Side chains at the interface of a minibinder and a MarR family protein

The starting design is a 66-residue minibinder that lays two helices against its target, a MarR family protein. The structures and binding effects described here all come from computation, not from experiment.

Target sequence: MIQTKSSLKPQDIVILLKIIALGQKSWFHHTIAQELGMSQSEVSQSLNRSKYAGLIDDARKKVNKIAFNEFLIHGVAYAFPQQPGALVRGMLTAHSAEPLNKIIQATDKYVWPYAKGLERGQAIEPLYPTAVEASLKDNDLYELLTLVDAIRVGRVREKEMAKRELEKRILNV

Starting binder: QNPYSHMSSAELRENIKEIKIEIALAEAELAAEEGSGDEDKKQALRDLLKDSRNELRLFQEELAAQ

The predicted pose of the binder on its target:
């Protein structure tokens, strides 16, 4: 049977980051699906795309951390571009969130649009709509997503700091 | 050789419980897609079921060997 080749989608990045955030904890398709607000079929399709791209192993269990880090550092801003939008209520991301907000002072704020959010800032669309609620449940995932957003939308210093911090977390250095 | 031979009996039992949940949910989702034209989704569910059923067998074999 000839399999249909497919390019990476934004949710594929979120799923791989979730697996990294889990560290050495075991996971199942259904637990990932529940925690990210996705179906099991979407998680399975996503992991097949990541396998084809060389970002996860043949068993679809272990992220290829070196390849994934290289994609995040060099590719994600081109594959999934974002420009800061209008001021809205939401949840902090990019340079405005931990960990970068501890080392970068800025007067502007970037947020994921979120009706229950307590902050106001320029809108950054998250990689996937359910990532906002998933971040409330998993702070390690949240910090990884905010670093990826800083690479996607940040200014030169914000991008540089995000790339360094993300590399440490992905490669455990 | 069984890839799960490093797991304790308690870990194996927990994994069996979780993989059975995964199989049941995937079977339900595949059944709900019966008659749909979304062949990629149905195939992704069949692939998941194949892998999950194989993992269940390996967990059960290792638990029985302990």
């Amino acid at each position: 049977m000839i399999q249909t080749k497919s390019s990476l989608k934004p949710q594929d990045i979120v799923i791989l980051l979730k697996i990294i955030a889990l560290g050495q904890k075991s996971w199942f398709h259904h637990t990932i699906a529940q925690e990210l607000g996705m179906s099991q079929s979407e998680v399975s399709q996503s992991l097949n795309r990541s396998k084809y791209a060389g970002l996860i192993d043949d068993a679809r269990k272990k992220v290829n951390k070196i390849a994934f880090n290289e994609f995040l550092i060099h590719g994600v801003a081109y594959a999934f571009p974002q420009q800061p939008g209008a001021l809205v209520r939401g949840m902090l991301t990019a340079h405005s969130a931990e960990p970068l907000n501890k080392i970068i002072q800025a007067t502007d704020k970037y947020v994921w649009p979120y009706a229950k959010g307590l902050e106001r800032g320029q809108a950054i669309e998250p990689l996937y709509p359910t990532a906002v609620e998933a971040s409330l449940k998993d702070n390690d995932l949240y910090e990884l997503l905010t670093l990826v957003d800083a690479i996607r939308v940040g200014r030169v210093r914000e991008k540089e700091m995000a790339k360094r911090e993300l590399e440490k977390r992905i490669l455990n250095v | 050789q069984n890839p799960y031979s490093h797991m304790s009996s308690a870990e194996l039992r927990e994994n069996i419980k979780e993989i059975k949940i995964e199989i049941a949910l995937a079977e339900a989702e595949l059944a709900a897609e019966e008659g749909s034209g979304d062949e990629d989704k149905k195939q992704a569910l069949r692939d998941l079921l194949k892998d999950s059923r194989n993992e269940l067998r390996l967990f059960q074999e290792e638990l029985a060997a302990q």

On the binder's first helix, Asn15, Glu18, Ile19 and Glu22 gather around the target's Phe28, while Glu18, Ile21, Glu22 and Leu25 meet its His30. The second helix runs past the target's Gln40, Ser41, Ser44 and Gln45, and then binder Asp51 and Glu55 form salt bridges with target Arg60 and Lys61. Mutated positions always belong to the binder, and each mutant is made from, and compared with, the best design so far.

The first mutant, Glu18 to Gly with Glu22 to Lys, ranks far lower. Both glutamates packed against the target's Phe28 and hydrogen-bonded to its His30, with Glu22 reaching the backbone there. Glycine removes one side chain and lysine reverses the charge of the other. No reliable pose emerges, and the two effects cannot be separated.

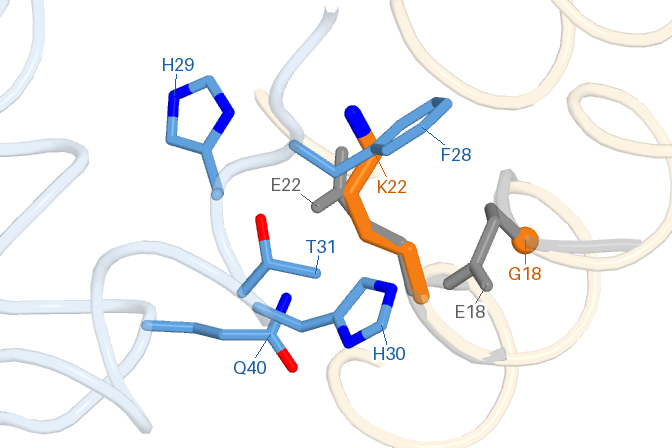
Glu18 to Gly and Glu22 to Lys, overlaid on the earlier pose near target Phe28, His29, His30 and Gln40, with old side chains gray, new ones orange and target residues blue. Only one of the repeated predictions is pictured each time, with dashes for its possible hydrogen bonds; only those that persist from model to model count as bonds in the text.

With Ala10 to Ser, predicted binding is essentially unchanged. Neither residue makes lasting contact with the target, so the added hydroxyl has no partner there. Alanine stays.

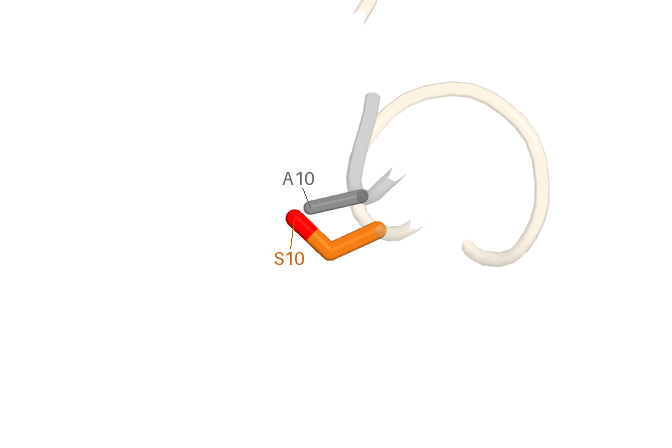
Ala10 to Ser, with no target residue near enough to draw.

Ile21 to Glu together with Glu29 to Asp gives a much poorer predicted binder. Ile21 lay against the target's His30, which the glutamate only grazes. The shorter Asp29 gives up the hydrogen bond and packing with target Ser41 and bonds to Gln40 instead, while binder Glu22 loses its backbone bond to Gln40. Either mutation could be responsible.

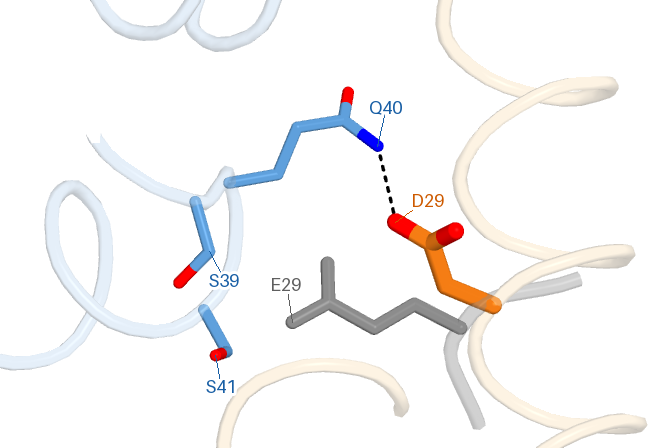
Glu29 to Asp beside target Ser39, Gln40 and Ser41.

Changing Leu45 to Asn reduces predicted binding. Leucine rested on the target's Ser41, and asparagine hardly reaches it. The small polar amide probably covers this surface less well than a branched hydrocarbon does.

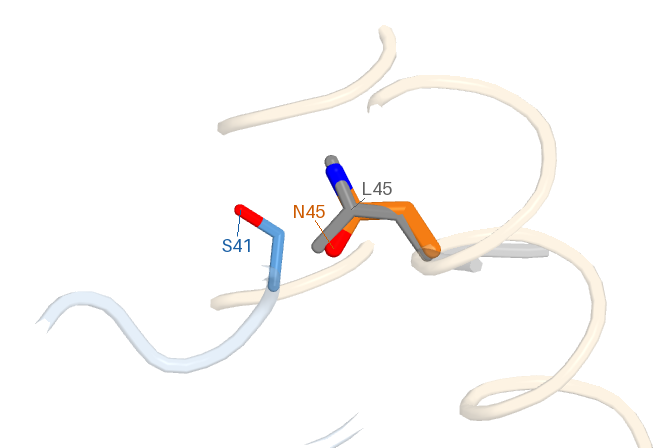
Leu45 to Asn beside target Ser41.

The pair Glu18 to Asp and Asp40 to Glu ranks lower. Aspartate keeps the charge and the packing on target Phe28 but loses the hydrogen bonds to His30, plausibly because it is one carbon shorter. Binder position 40 only brushes target Gln45 with either acid. The contacts point toward position 18, although this mutant does not isolate it.

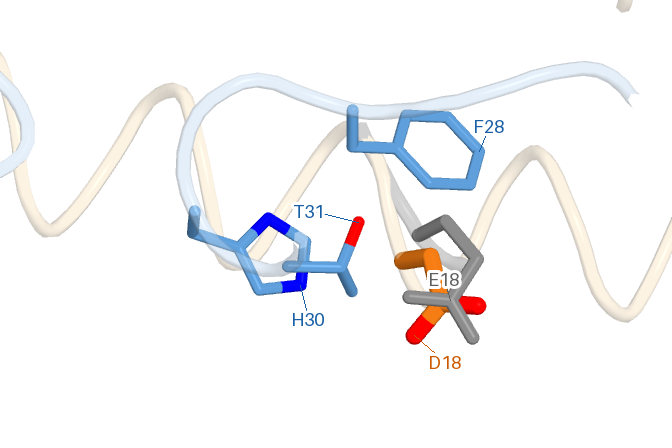
Glu18 to Asp near target Phe28, His30 and Thr31.

On its own, Asp40 to Val is computed to be unfavorable. Valine packs against the target's Gln45, which aspartate scarcely met, so the contacts do not explain the result. An added contact need not improve a design.

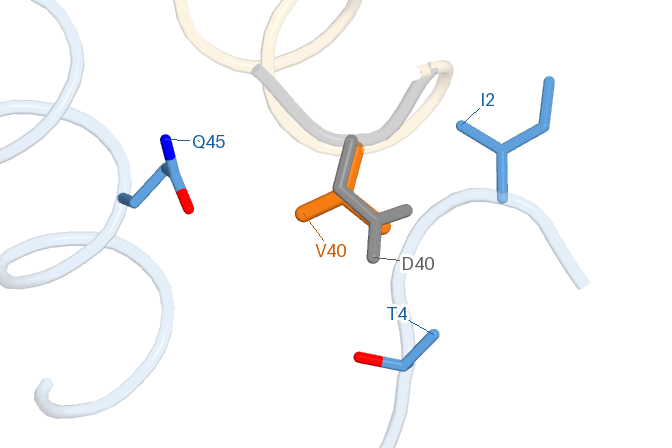
Asp40 to Val near target Ile2, Thr4 and Gln45.

Leu25 to Ala also yields a poorer predicted binder. Leucine lay against the target's His30, whereas alanine merely skims Gln40, and binder Ile21 comes away from His30 too. In this pose, the two hydrophobic side chains seem to support each other against the histidine ring.

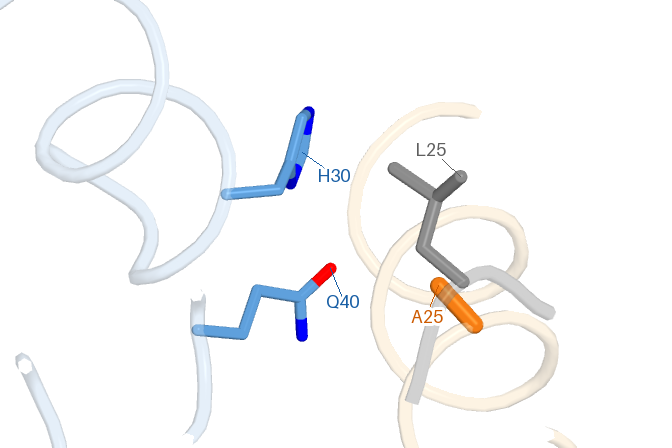
Leu25 to Ala near target His30 and Gln40.

When Ile21 to Arg is combined with Ala26 to Lys, predicted binding is greatly reduced. Ile21 packed on target His30, and Ala26 sat at the fringe of target Gln40. Long, positive side chains may be hard to accommodate here, but the model finds no dependable pose in which to check this.

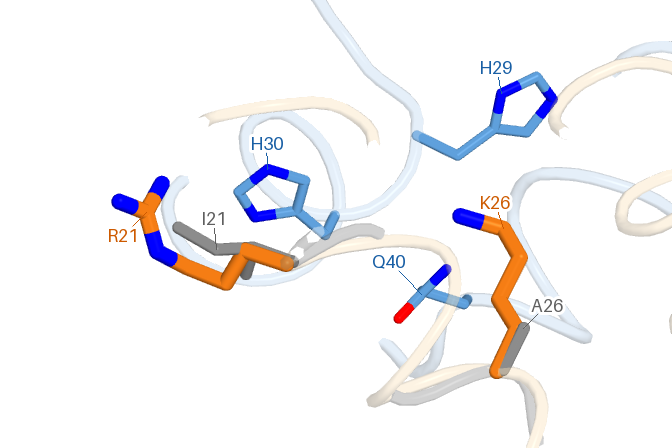
Ile21 to Arg and Ala26 to Lys, overlaid on the earlier pose near target His29, His30 and Gln40.

Glu29 to Asp with Leu45 to Tyr ranks far lower. Both original residues touched the target's Ser41, and now one is shortened while the other becomes a bulky ring. Disturbing that site from both helices may be too much, though the placement is too uncertain to tell. The starting design remains the best design so far.

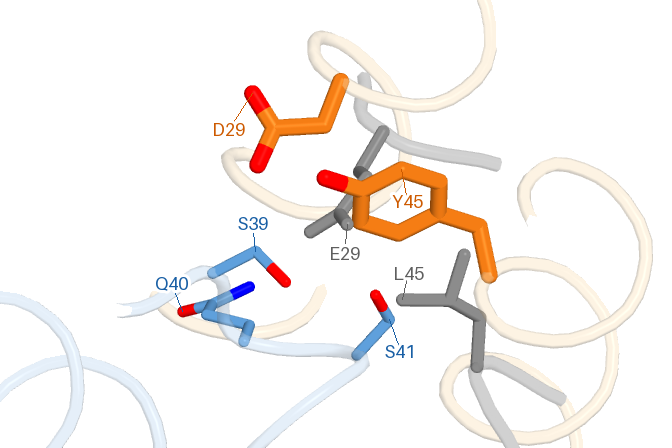
Glu29 to Asp and Leu45 to Tyr near target Ser39, Gln40 and Ser41.

Glu22 to Thr with Glu61 to Gln improves predicted binding. Glu22 packed on target Phe28, His29 and His30 and bonded to the histidines' backbone. Threonine keeps only the bond from its own backbone to target Gln40, and position 61 has no lasting contact before or after. The contacts do not account for the gain. Shedding negative charge may help, or a smaller residue at 22 may fit more easily. Both mutations are carried forward.

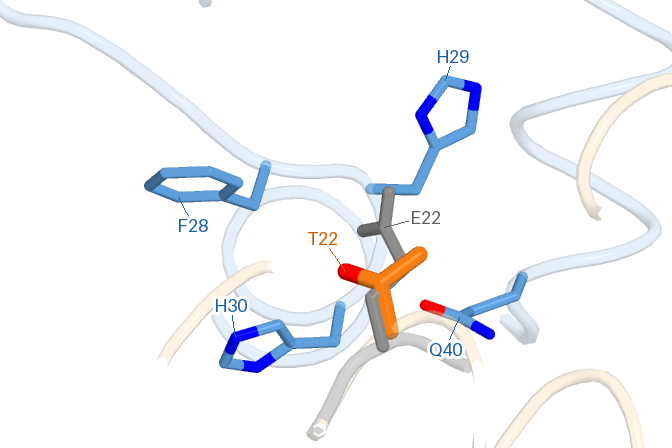
Glu22 to Thr near target Phe28, His29, His30 and Gln40.

Next, Asn54 to Ala with Phe59 to Leu ranks higher. Neither position touches the target consistently in either form, and binder Ile19 actually loses its packing on target Phe28. The cause may lie within the binder, since alanine and leucine suit a helix better than the residues they replace. Both are kept in the best design so far.

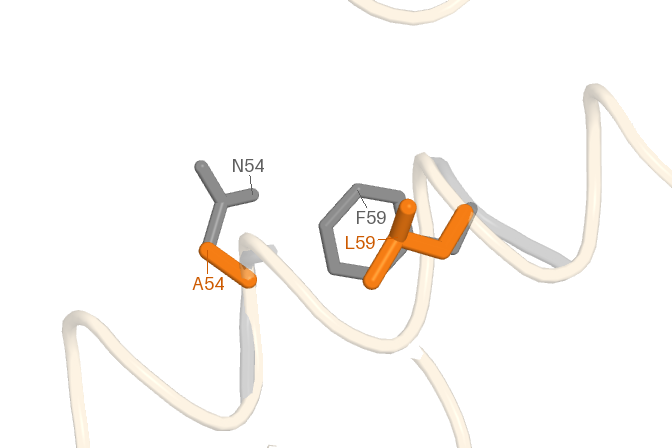
Asn54 to Ala and Phe59 to Leu, with no target residue within drawing range.

Leu45 to Phe with Asp51 to Leu is computed to be strongly unfavorable. The binder adopts a different pose in which neither new residue holds a target contact. The packing on target Ser41 is gone, as is the salt bridge to target Arg60, which leucine cannot form. The share due to each mutation is unknown.

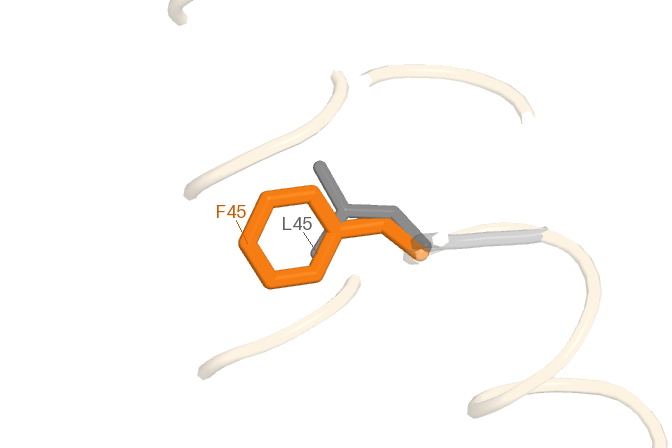
Leu45 to Phe, with the old binder overlaid on the new pose and no target residue close enough to show.

The single mutation Glu18 to Met produces a better predicted binder. Methionine gives up the glutamate's hydrogen bonds to target His30 and its contact with Phe28, and packs on His30 instead. The pose shifts, so that binder Tyr4 settles on target Ser26 and Phe28, and binder Met7 joins it on Phe28. Binder Ile21 and Leu25 leave His30, and Thr22 loses its backbone bond to Gln40. A long, flexible, nonpolar side chain appears to permit a better overall seating, and Met18 is retained.

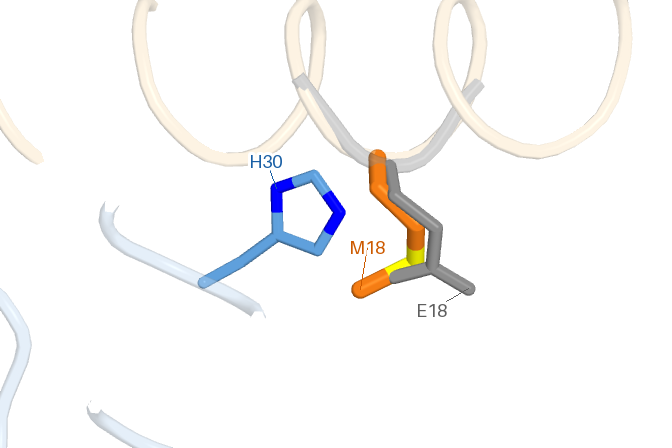
Glu18 to Met beside target His30, with the old binder overlaid on the new pose.

With Pro3 to Met and Asn15 to Leu, predicted binding is reduced. Position 3 loses its faint contact with target Ser26. Leu15 still packs on target Phe28 but cannot make the hydrogen bond that Asn15 now offers to His30. The pose moves again, and binder Tyr4 and Met7 lift off the target. New contacts from binder Met18 to Phe28, and from Ile21 and Thr22 to His30, apparently do not compensate.

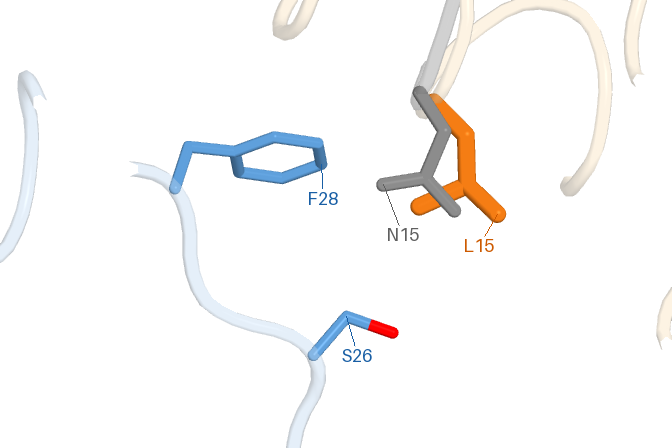
Asn15 to Leu near target Ser26 and Phe28, with the old binder overlaid on the new pose.

Glu55 to Arg, alone, ranks far lower. Arginine preserves the packing on target Phe28 and adds a hydrogen bond to the backbone of Trp27, but the salt bridge to target Lys61 disappears. As in the previous mutant, Tyr4 and Met7 let go while Met18, Ile21 and Thr22 gain contacts. The likely cause is a positive charge placed where the target's lysine favors a negative one.

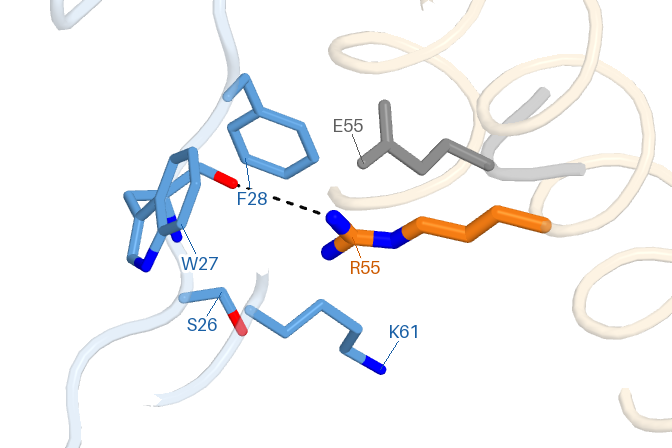
Glu55 to Arg among target Ser26, Trp27, Phe28 and Lys61.

Met18 to Asn with Ala44 to Thr makes a much poorer predicted binder. Asn18 still packs on target His30, and Thr44 retains alanine's contacts with target Ser44 and Gln45, although binder Lys41 slips off Gln45. Such modest contact changes do not explain so large a drop. Asparagine may be too short, or threonine too bulky for a close approach.

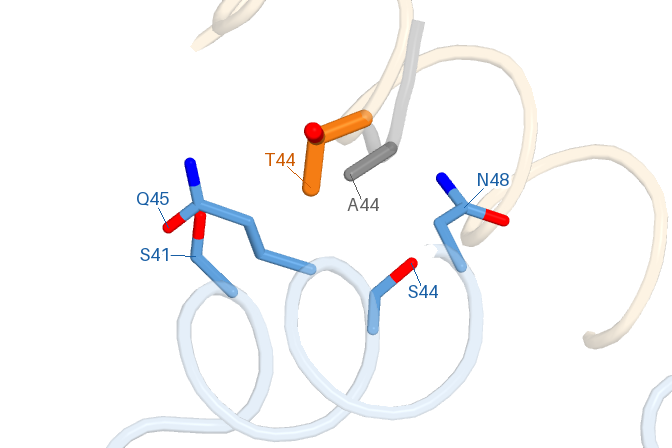
Ala44 to Thr near target Ser41, Ser44, Gln45 and Asn48.

For Tyr4 to Phe with Thr22 to Gln, predicted binding falls sharply. Without the hydroxyl, residue 4 no longer rests on target Ser26 and Phe28. Thr22 had been packing on target Gln40 and hydrogen-bonding to it, whereas glutamine reaches across Phe28, His29 and His30 and bonds to Gln40 through its backbone, much as the original glutamate did. Binder Leu45 regains target Ser41, but Ile19 loses His30. Either mutation might have upset the seating.

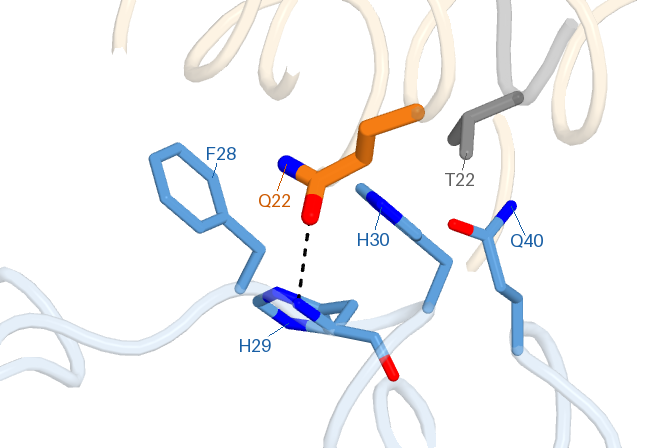
Thr22 to Gln near target Phe28, His29, His30 and Gln40.

The best design overall carries Glu18 to Met, Glu22 to Thr, Asn54 to Ala, Phe59 to Leu and Glu61 to Gln. It ranks far higher than the start, and its interface is predicted with confidence.

Final binder: QNPYSHMSSAELRENIKMIKITIALAEAELAAEEGSGDEDKKQALRDLLKDSRAELRLLQQELAAQ

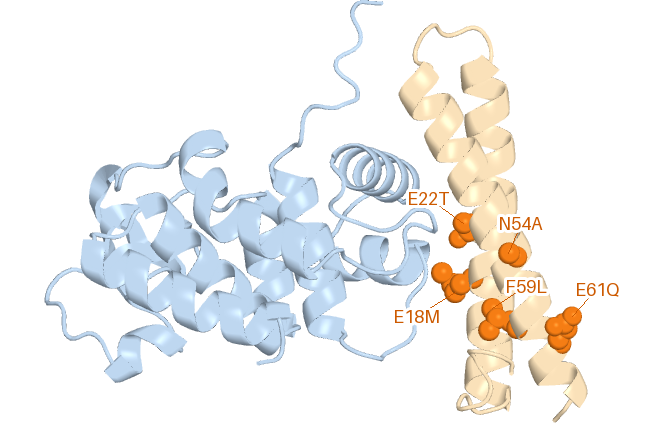
The final complex, with the target pale blue, the binder pale orange and side chains that differ from the start as orange spheres.

The predictions favor a binder that surrounds the target's Phe28 and His30 with largely nonpolar side chains. Binder Tyr4, Met7, Ile19 and Leu59 cover Phe28, Met18 and Ile19 lie against His30, and Asn15 packs on the former while hydrogen-bonding to the latter. Position 18 does best with long, uncharged methionine. At position 22, small, polar threonine appears to suit target Gln40, although it was only introduced as part of a pair.

Further along, the modelled interface favors acids at binder positions 51 and 55, facing target Arg60 and Lys61, with the firmest evidence for Glu55. Binder Glu29 reaches target Ser41, little Ala44 sits against Ser44 and Gln45, Asp47 bonds to Asn48 and Arg60, and Leu48 packs on His29 and Gln40. Leucine is also preferred at 25 and 45, at least in the earlier pose.

The predictions argue most directly against arginine at 55, alanine at 25, asparagine at 45 and valine at 40. Paired mutations also caution against short residues at 18, charges at 21, aspartate at 29 and aromatic rings at 45. Throughout, computed binding seems to depend more on how the whole binder sits than on how many contacts one side chain makes.